# Nanobody mutations at the surface of the Doc toxin

The target was the bacterial toxin Doc (death on curing protein): MTVEPRFISWDDALVIHEDSLLNYGGRIGLPHPGHLESALDAPRNLYLYECHEDDDRPAIALLAAAYWVHLALAHAFADGNKRVGFSSAVLFLYTNGYELEIDPDEAYDLGIAVAEREIDRGRLAKRLEPSLTALED

The starting nanobody, numbered sequentially along its chain: QVQLVESGGGLVQAGGSLRLSCAASGFTFIIARSAWYRQAPGKEREWVAAIDFLGGETKYADSVKGRFTISRDNAKNTVYLQMNSLKPEDTAVYYCYVRFLGRYWGQGTQVTVSA

Predicted complex (target, then binder):
Amino acid sequence: MTVEPRFISWDDALVIHEDSLLNYGGRIGLPHPGHLESALDAPRNLYLYECHEDDDRPAIALLAAAYWVHLALAHAFADGNKRVGFSSAVLFLYTNGYELEIDPDEAYDLGIAVAEREIDRGRLAKRLEPSLTALED
Amino acid sequence: QVQLVESGGGLVQAGGSLRLSCAASGFTFIIARSAWYRQAPGKEREWVAAIDFLGGETKYADSVKGRFTISRDNAKNTVYLQMNSLKPEDTAVYYCYVRFLGRYWGQGTQVTVSA
Repeated sequence: MTVEPRFISWDDALVIHEDSLLNYGGRIGLPHPGHLESALDAPRNLYLYECHEDDDRPAIALLAAAYWVHLALAHAFADGNKRVGFSSAVLFLYTNGYELEIDPDEAYDLGIAVAEREIDRGRLAKRLEPSLTALED
Repeated sequence: QVQLVESGGGLVQAGGSLRLSCAASGFTFIIARSAWYRQAPGKEREWVAAIDFLGGETKYADSVKGRFTISRDNAKNTVYLQMNSLKPEDTAVYYCYVRFLGRYWGQGTQVTVSA
């Protein structure tokens, strides 16, 4: 990538989590704040140390998938971890100039597959990449 | 599934005000982009105002700048259009528009501004 991506912040994740509870219910709480920190660090570490993509699209898809997988599996929050993972990935894409265009039922199925460890970060990224649309002016 | 429900339209005299609401459900609203469009009889649908995710930047069509204000309440999953100093030429059906995993339109709400 030629430009450093804008990463998802701690406050972004908390806002997404609160929104998830307001709309879908669940228990309030962040019982494992260290897990949240680690999950949010993983996409930055992937960018700094592992991503060698010259093309922005494959690289951005991989980083979005990293947010999704690491947050969904971190169990940082009492409830809503799947939705925090998914929503953080979508927010990351939008902030970095991409939209994710995907059937909501398929997005739900992907979320289940992530939570059950049936799809890993690399395969998720390859599935997301063709569904990204670059934002125009 | 994504649903958008507009409300707040009606009949108002020129110079008056209306506040349109668009209540959204079935998605994570804070990461959606939202806009209002309008369509007058015999004319094409035109963009009016937009607001970015997380309550970010707002933008307005020149014809409404200074009179209309778009806003959002993320806790209520609702986008608003405050319309002040209304003119007869603002008469149209107003549509809520959301981009989130796709493109979604509301059913529209009629605004009629009488002379």

Every structure and every effect on binding described here was computed by a predictive model, and none was measured.

## CDR1 and the target's helices

The first mutant was I31M + R33Q. In CDR1 of the starting design, which served as the baseline, Ile31 lay against target Ser87, Val90 and Leu91, while Arg33 grazed target Leu135. Predicted binding by this mutant trailed that of the baseline, and it was set aside. Its placement on the target was uncertain, so neither mutation could be singled out.

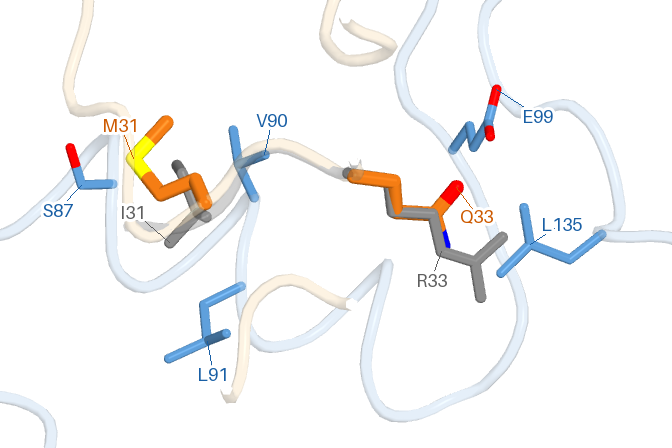
I31M + R33Q laid onto the baseline pose near target Ser87, Val90, Leu91 and Leu135, with old side chains gray, new ones orange and target residues blue. Each close-up shows one of several predicted models, with close polar atoms joined by dashes; the discussion ignores those that don't recur across predictions.

In G26M + I30K + L54K, CDR1 Gly26 had no stable partner, CDR1 Ile30 rested on target Val15, Ile16 and Asp19, and CDR2 Leu54 met target Leu91. With these mutations, the modelled interaction was undermined. No reliable pose emerged, but placing charged lysines against largely nonpolar surface may have been costly, even with Asp19 nearby.

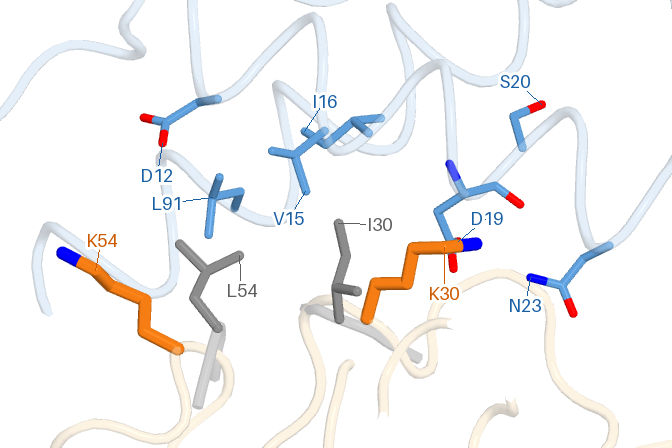
I30K and L54K laid onto the baseline pose near target Val15, Ile16, Asp19 and Leu91.

## CDR3 and the surface around target Phe86

R33A + F100Y removed the arginine that brushed target Leu135 and added a hydroxyl to CDR3 Phe100, which lay against target Phe86. For predicted binding, the pair was detrimental. The complex was too uncertain to show whether the lost arginine or the more polar ring mattered.

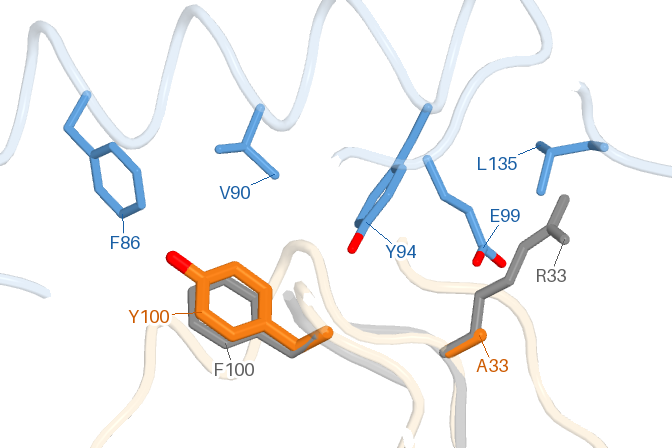
R33A + F100Y laid onto the baseline pose near target Phe86, Tyr94 and Leu135.

I31L + F100S + R103K altered the binder's contacts with the target's Ser87–Leu91 patch and with Phe86, along with CDR3 Arg103, which just reached target Glu101. The binder bearing these mutations was predicted to underperform the baseline. Although its pose was unresolved, a small polar serine would probably leave Phe86 poorly covered.

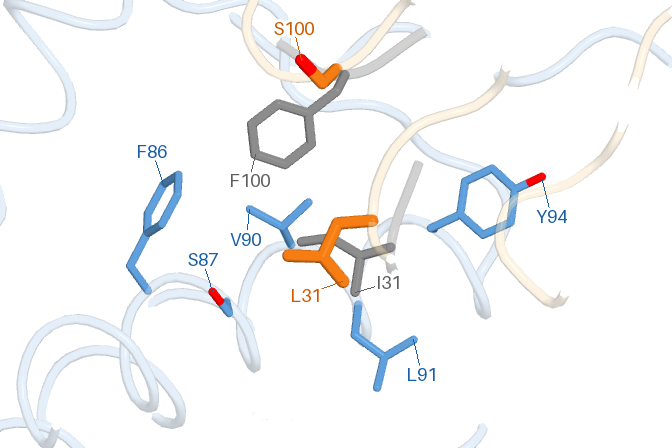
I31L and F100S near target Phe86, Ser87, Val90 and Leu91.

I31M + G102R again replaced the isoleucine on target Ser87, Val90 and Leu91, together with a CDR3 glycine that skimmed target Leu100. Computed binding resembled that of the baseline, which was retained. The pose remained doubtful, but the result cautioned against blaming methionine alone for the first mutant's decline.

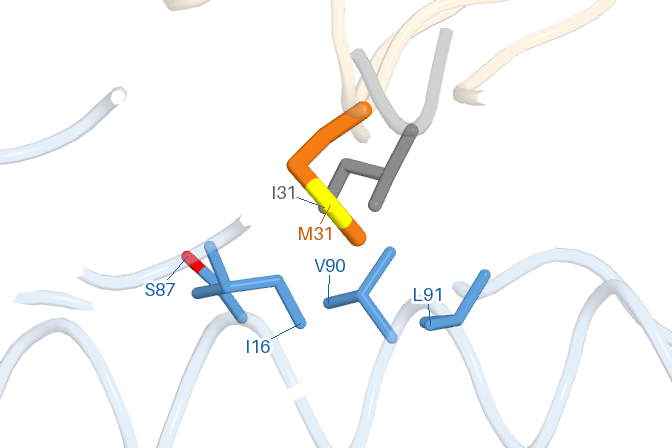
I31M near target Ile16, Ser87, Val90 and Leu91.

F53W + F100D changed two aromatic contacts: CDR2 Phe53 on target Leu91 and Tyr94, and Phe100 on target Phe86. The predicted interaction was weakened. No dependable structure was obtained, though a carboxylate is a poor partner for a phenyl ring, and tryptophan may have been too large at position 53.

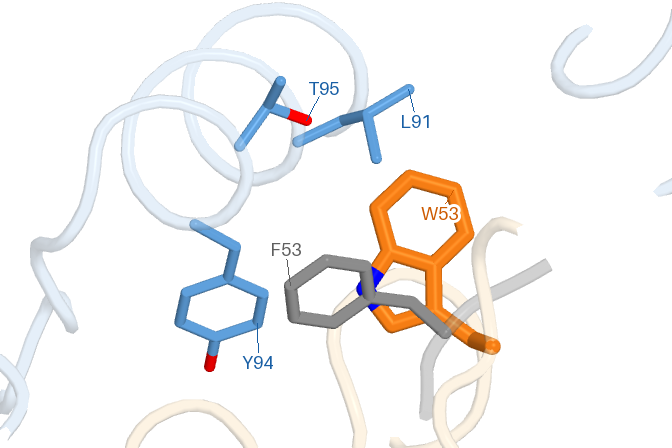
F53W laid onto the baseline pose near target Leu91, Tyr94 and Thr95.

R33F + L101I replaced the arginine near target Leu135 and moved the branch point of CDR3 Leu101, which nestled among target Phe86, Leu100 and Ile102. The combination was detrimental to modelled binding and yielded no trustworthy pose. Each mutant lacking Arg33 had now fallen behind, suggesting a larger role than its faint contact implied, although each carried another mutation.

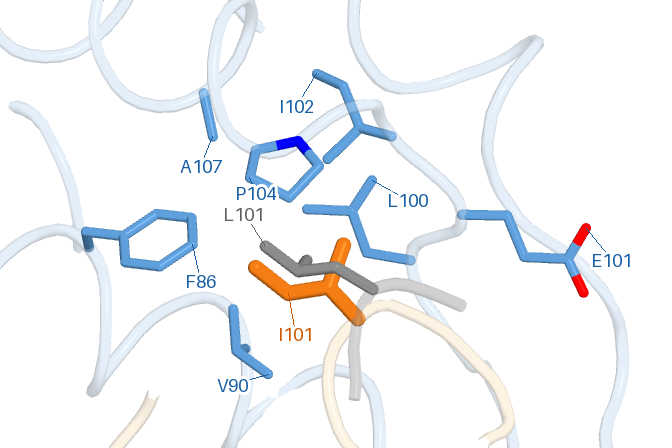
L101I near target Phe86, Leu100, Ile102 and Pro104.

F29M + I30Y + L101G involved CDR1 Phe29, at the fringe of target Asp19, as well as Ile30 on target Val15, Ile16 and Asp19 and Leu101 beside target Phe86. This binder underperformed the baseline in the prediction and could not be placed with confidence. Glycine would remove a hydrophobic anchor, while tyrosine might crowd the helix facing position 30.

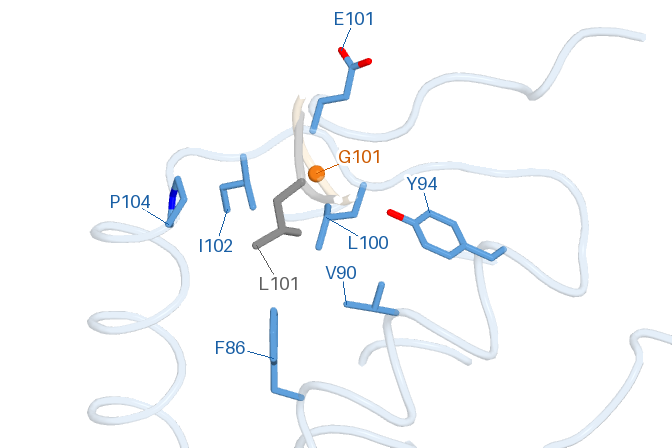
L101G laid onto the baseline pose near target Phe86, Leu100 and Ile102.

L101V + Y104A shortened the leucine among target Phe86, Leu100 and Ile102 and truncated CDR3 Tyr104, which lightly touched target Pro104. Predicted binding trailed that of the baseline, still the starting design. The pose was again uncertain, but both mutations removed nonpolar bulk and may have left the loop fitting loosely.

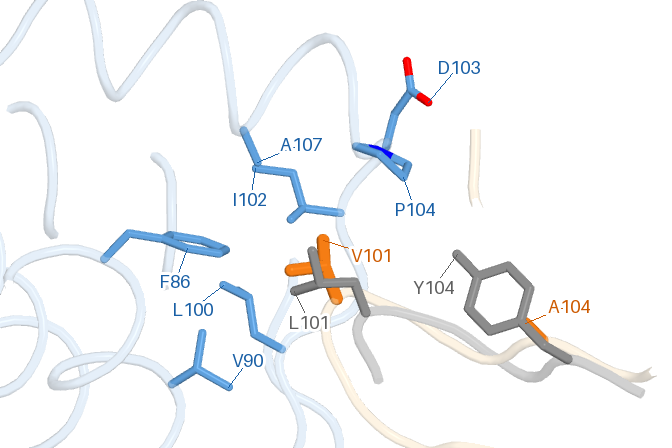
L101V + Y104A near target Phe86, Leu100, Ile102 and Pro104.

I30V + I31L + F100W kept all three positions hydrophobic. Ile30 had covered target Val15, Ile16 and Asp19, Ile31 had met Ser87, Val90 and Leu91, and Phe100 had faced Phe86. The modelled interaction was reinforced, and this mutant became the baseline. Val30 retained only the Asp19 contact, Leu31 kept its predecessor's partners, and Trp100 remained on Phe86. Binder Leu101 also gained a backbone-to-backbone hydrogen bond with target Ile102. The broader indole may have seated CDR3 better, consistent with the poorer results of mutants carrying tyrosine, serine or aspartate there, but its contribution was not isolated.

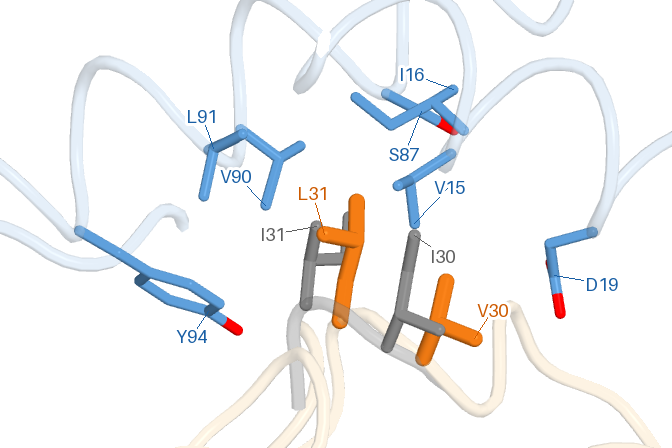
I30V and I31L near target Val15, Ile16, Asp19, Ser87, Val90 and Leu91.

## The acidic edge at target Glu99 and Glu101

R99Q + R103N + Y104R redistributed charge within CDR3. In the new baseline, Arg99 formed salt bridges with target Glu99 and Glu101, Arg103 paired with Glu101, and Tyr104 grazed target Pro104. For predicted binding, the mutations were severely detrimental, and they were discarded. No credible pose remained. Neutral amides cannot replace the charge pairing of arginines, and a new arginine at position 104 apparently did not compensate.

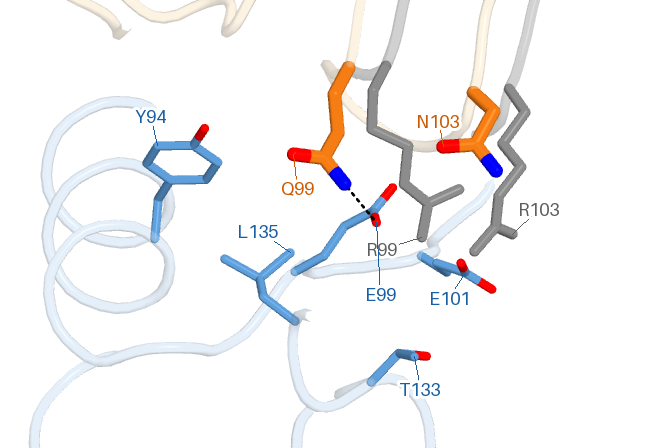
R99Q and R103N near target Glu99 and Glu101.

## CDR1 and CDR2 around target Leu91 and Tyr94

G26L + F53W added a side chain at Gly26, which had no lasting target contact, and enlarged Phe53, which lay on target Leu91 and Tyr94. This binder was predicted to fall far short of the baseline, and its placement was unreliable. Both mutants containing Trp53 had thus declined, suggesting limited room there. However, so had both that replaced Gly26, whose backbone flexibility may help shape CDR1.

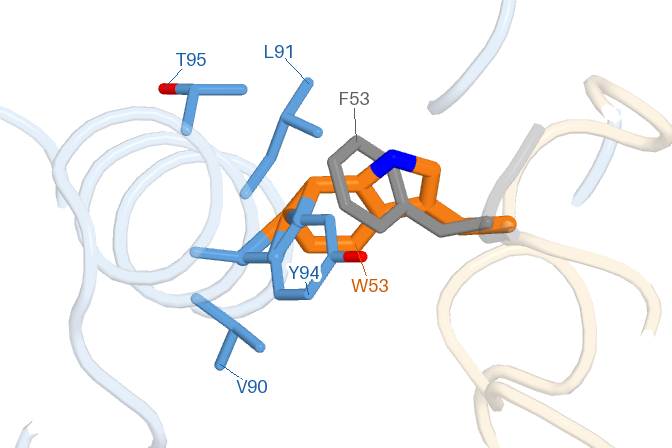
F53W near target Val90, Leu91, Tyr94 and Thr95.

S34L + F53L reduced the same phenylalanine on target Leu91 and Tyr94 and replaced CDR1 Ser34, which made no persistent contact. Computed binding surpassed that of the baseline, and both mutations were carried forward. Leu53 kept both partners, while neighboring binder Asp52 now lay against Tyr94 and hydrogen-bonded to it. Binder Leu31 lost target Val90, and binder Leu101 lost a contact it had been making with target Pro104. The smaller residue at position 53 may have let CDR2 settle closer to Tyr94. Leu34 stayed clear of the target, so any effect it had was probably indirect.

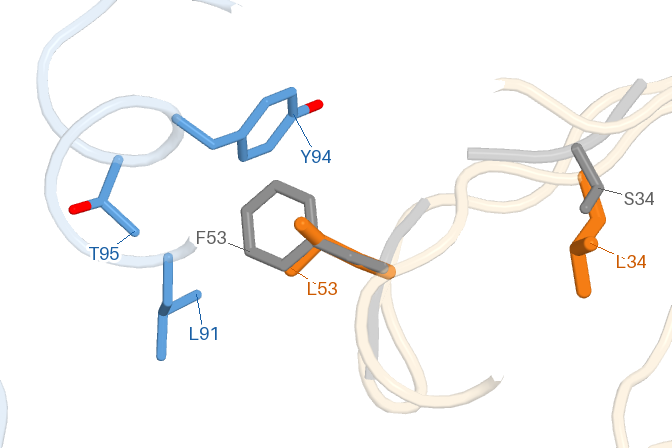
S34L + F53L, with target Leu91, Tyr94 and Thr95 shown.

F27I + L31I replaced CDR1 Phe27, which brushed target Asn23 and Tyr24, and restored isoleucine in place of Leu31, then resting on target Ile16, Ser87 and Leu91. The predicted interaction was strengthened, making this mutant the baseline. Ile27 only grazed Tyr24, whereas Ile31 kept the leucine's partners and recovered Val90. Elsewhere, binder Leu54 gained contact with target Leu91, and binder Trp100 and Leu101 reached target Pro104. Isoleucine's branching may have suited this patch better, although Leu31 had been part of an earlier improvement and F27I may have contributed.

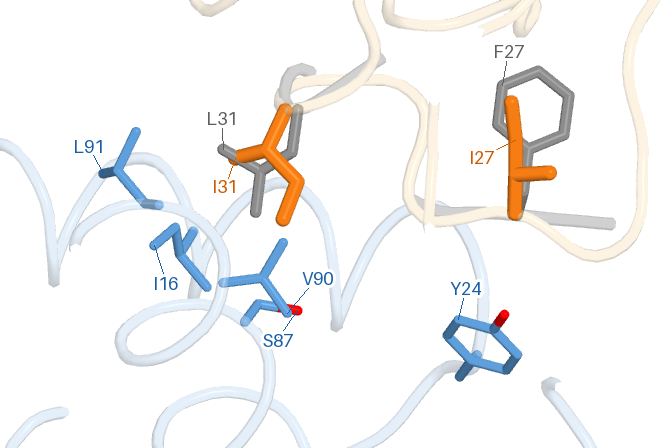
F27I + L31I near target Ile16, Tyr24, Ser87, Val90 and Leu91.

L54Y + L101I altered both CDR2 and CDR3. Leu54 had touched target Leu91, while Leu101 had lain among target Phe86, Leu100, Ile102 and Pro104, its backbone hydrogen-bonded to Tyr94. For modelled binding, the pair was beneficial and was kept. Tyr54 reached a different helix, resting on target Val15 and hydrogen-bonding to Asp12. Ile101 contacted target Phe86, Val90 and Pro104 and made a backbone-to-backbone hydrogen bond with Ile102, while binder Thr28 regained its hydrogen bond to target Ser87. Tyrosine's combination of a ring and a hydroxyl plausibly suited the mixed surface it met. L101I had fared poorly alongside R33F, so its value may depend on context, or the accompanying mutations may have decided both results.

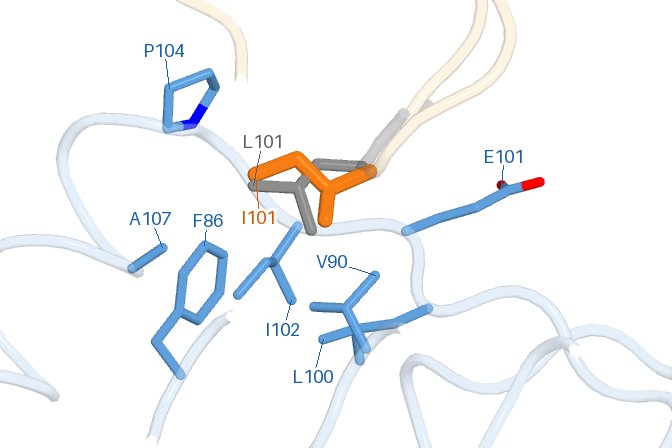
L101I near target Phe86, Val90, Ile102 and Pro104.

## What Doc asks of a binder

This last mutant was the best overall, with a confidently modelled interface and predicted binding far better than the starting design's. It carried F27I + I30V + S34L + F53L + L54Y + F100W + L101I, with position 31 back to isoleucine.

Its sequence was: QVQLVESGGGLVQAGGSLRLSCAASGITFVIARLAWYRQAPGKEREWVAAIDLYGGETKYADSVKGRFTISRDNAKNTVYLQMNSLKPEDTAVYYCYVRWIGRYWGQGTQVTVSA

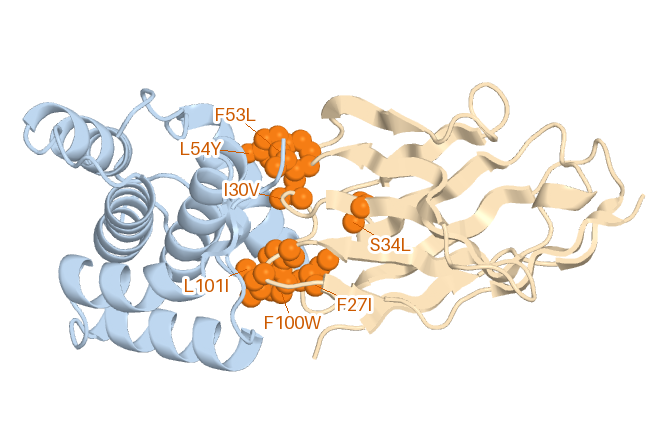
The final complex, with the target pale blue, the binder pale orange and side chains that differ from the start as orange spheres.

The predictions favored a hydrophobic center fitted to target Phe86, Val90, Leu91 and Tyr94. On the binder, this meant branched aliphatic residues at positions 31, 53 and 101 and a large aromatic one, tryptophan, at position 100. Against the helix bearing target Asp12, Val15 and Asp19, they favored a compact valine at position 30 and a hydrogen-bonding tyrosine at position 54.

Polar contacts surrounded that center. Binder Arg99 and Arg103 paired with the acidic edge at target Glu99 and Glu101, and the backbone of binder Ile101 bonded to target Ile102. Binder Thr28, Asp52 and framework Asn77 hydrogen-bonded to target Ser87, Tyr94 and Asn23, respectively, while binder Arg33 lay against Tyr94.

Because mutations were always tested in combination, the cautions remain inferences. The predictions disfavored binders that neutralized the CDR3 arginines, replaced Arg33 or Gly26, or carried tryptophan at position 53. They likewise disfavored those with lysine at positions 30 and 54, a small or charged residue at position 100, or a shortened side chain at position 101.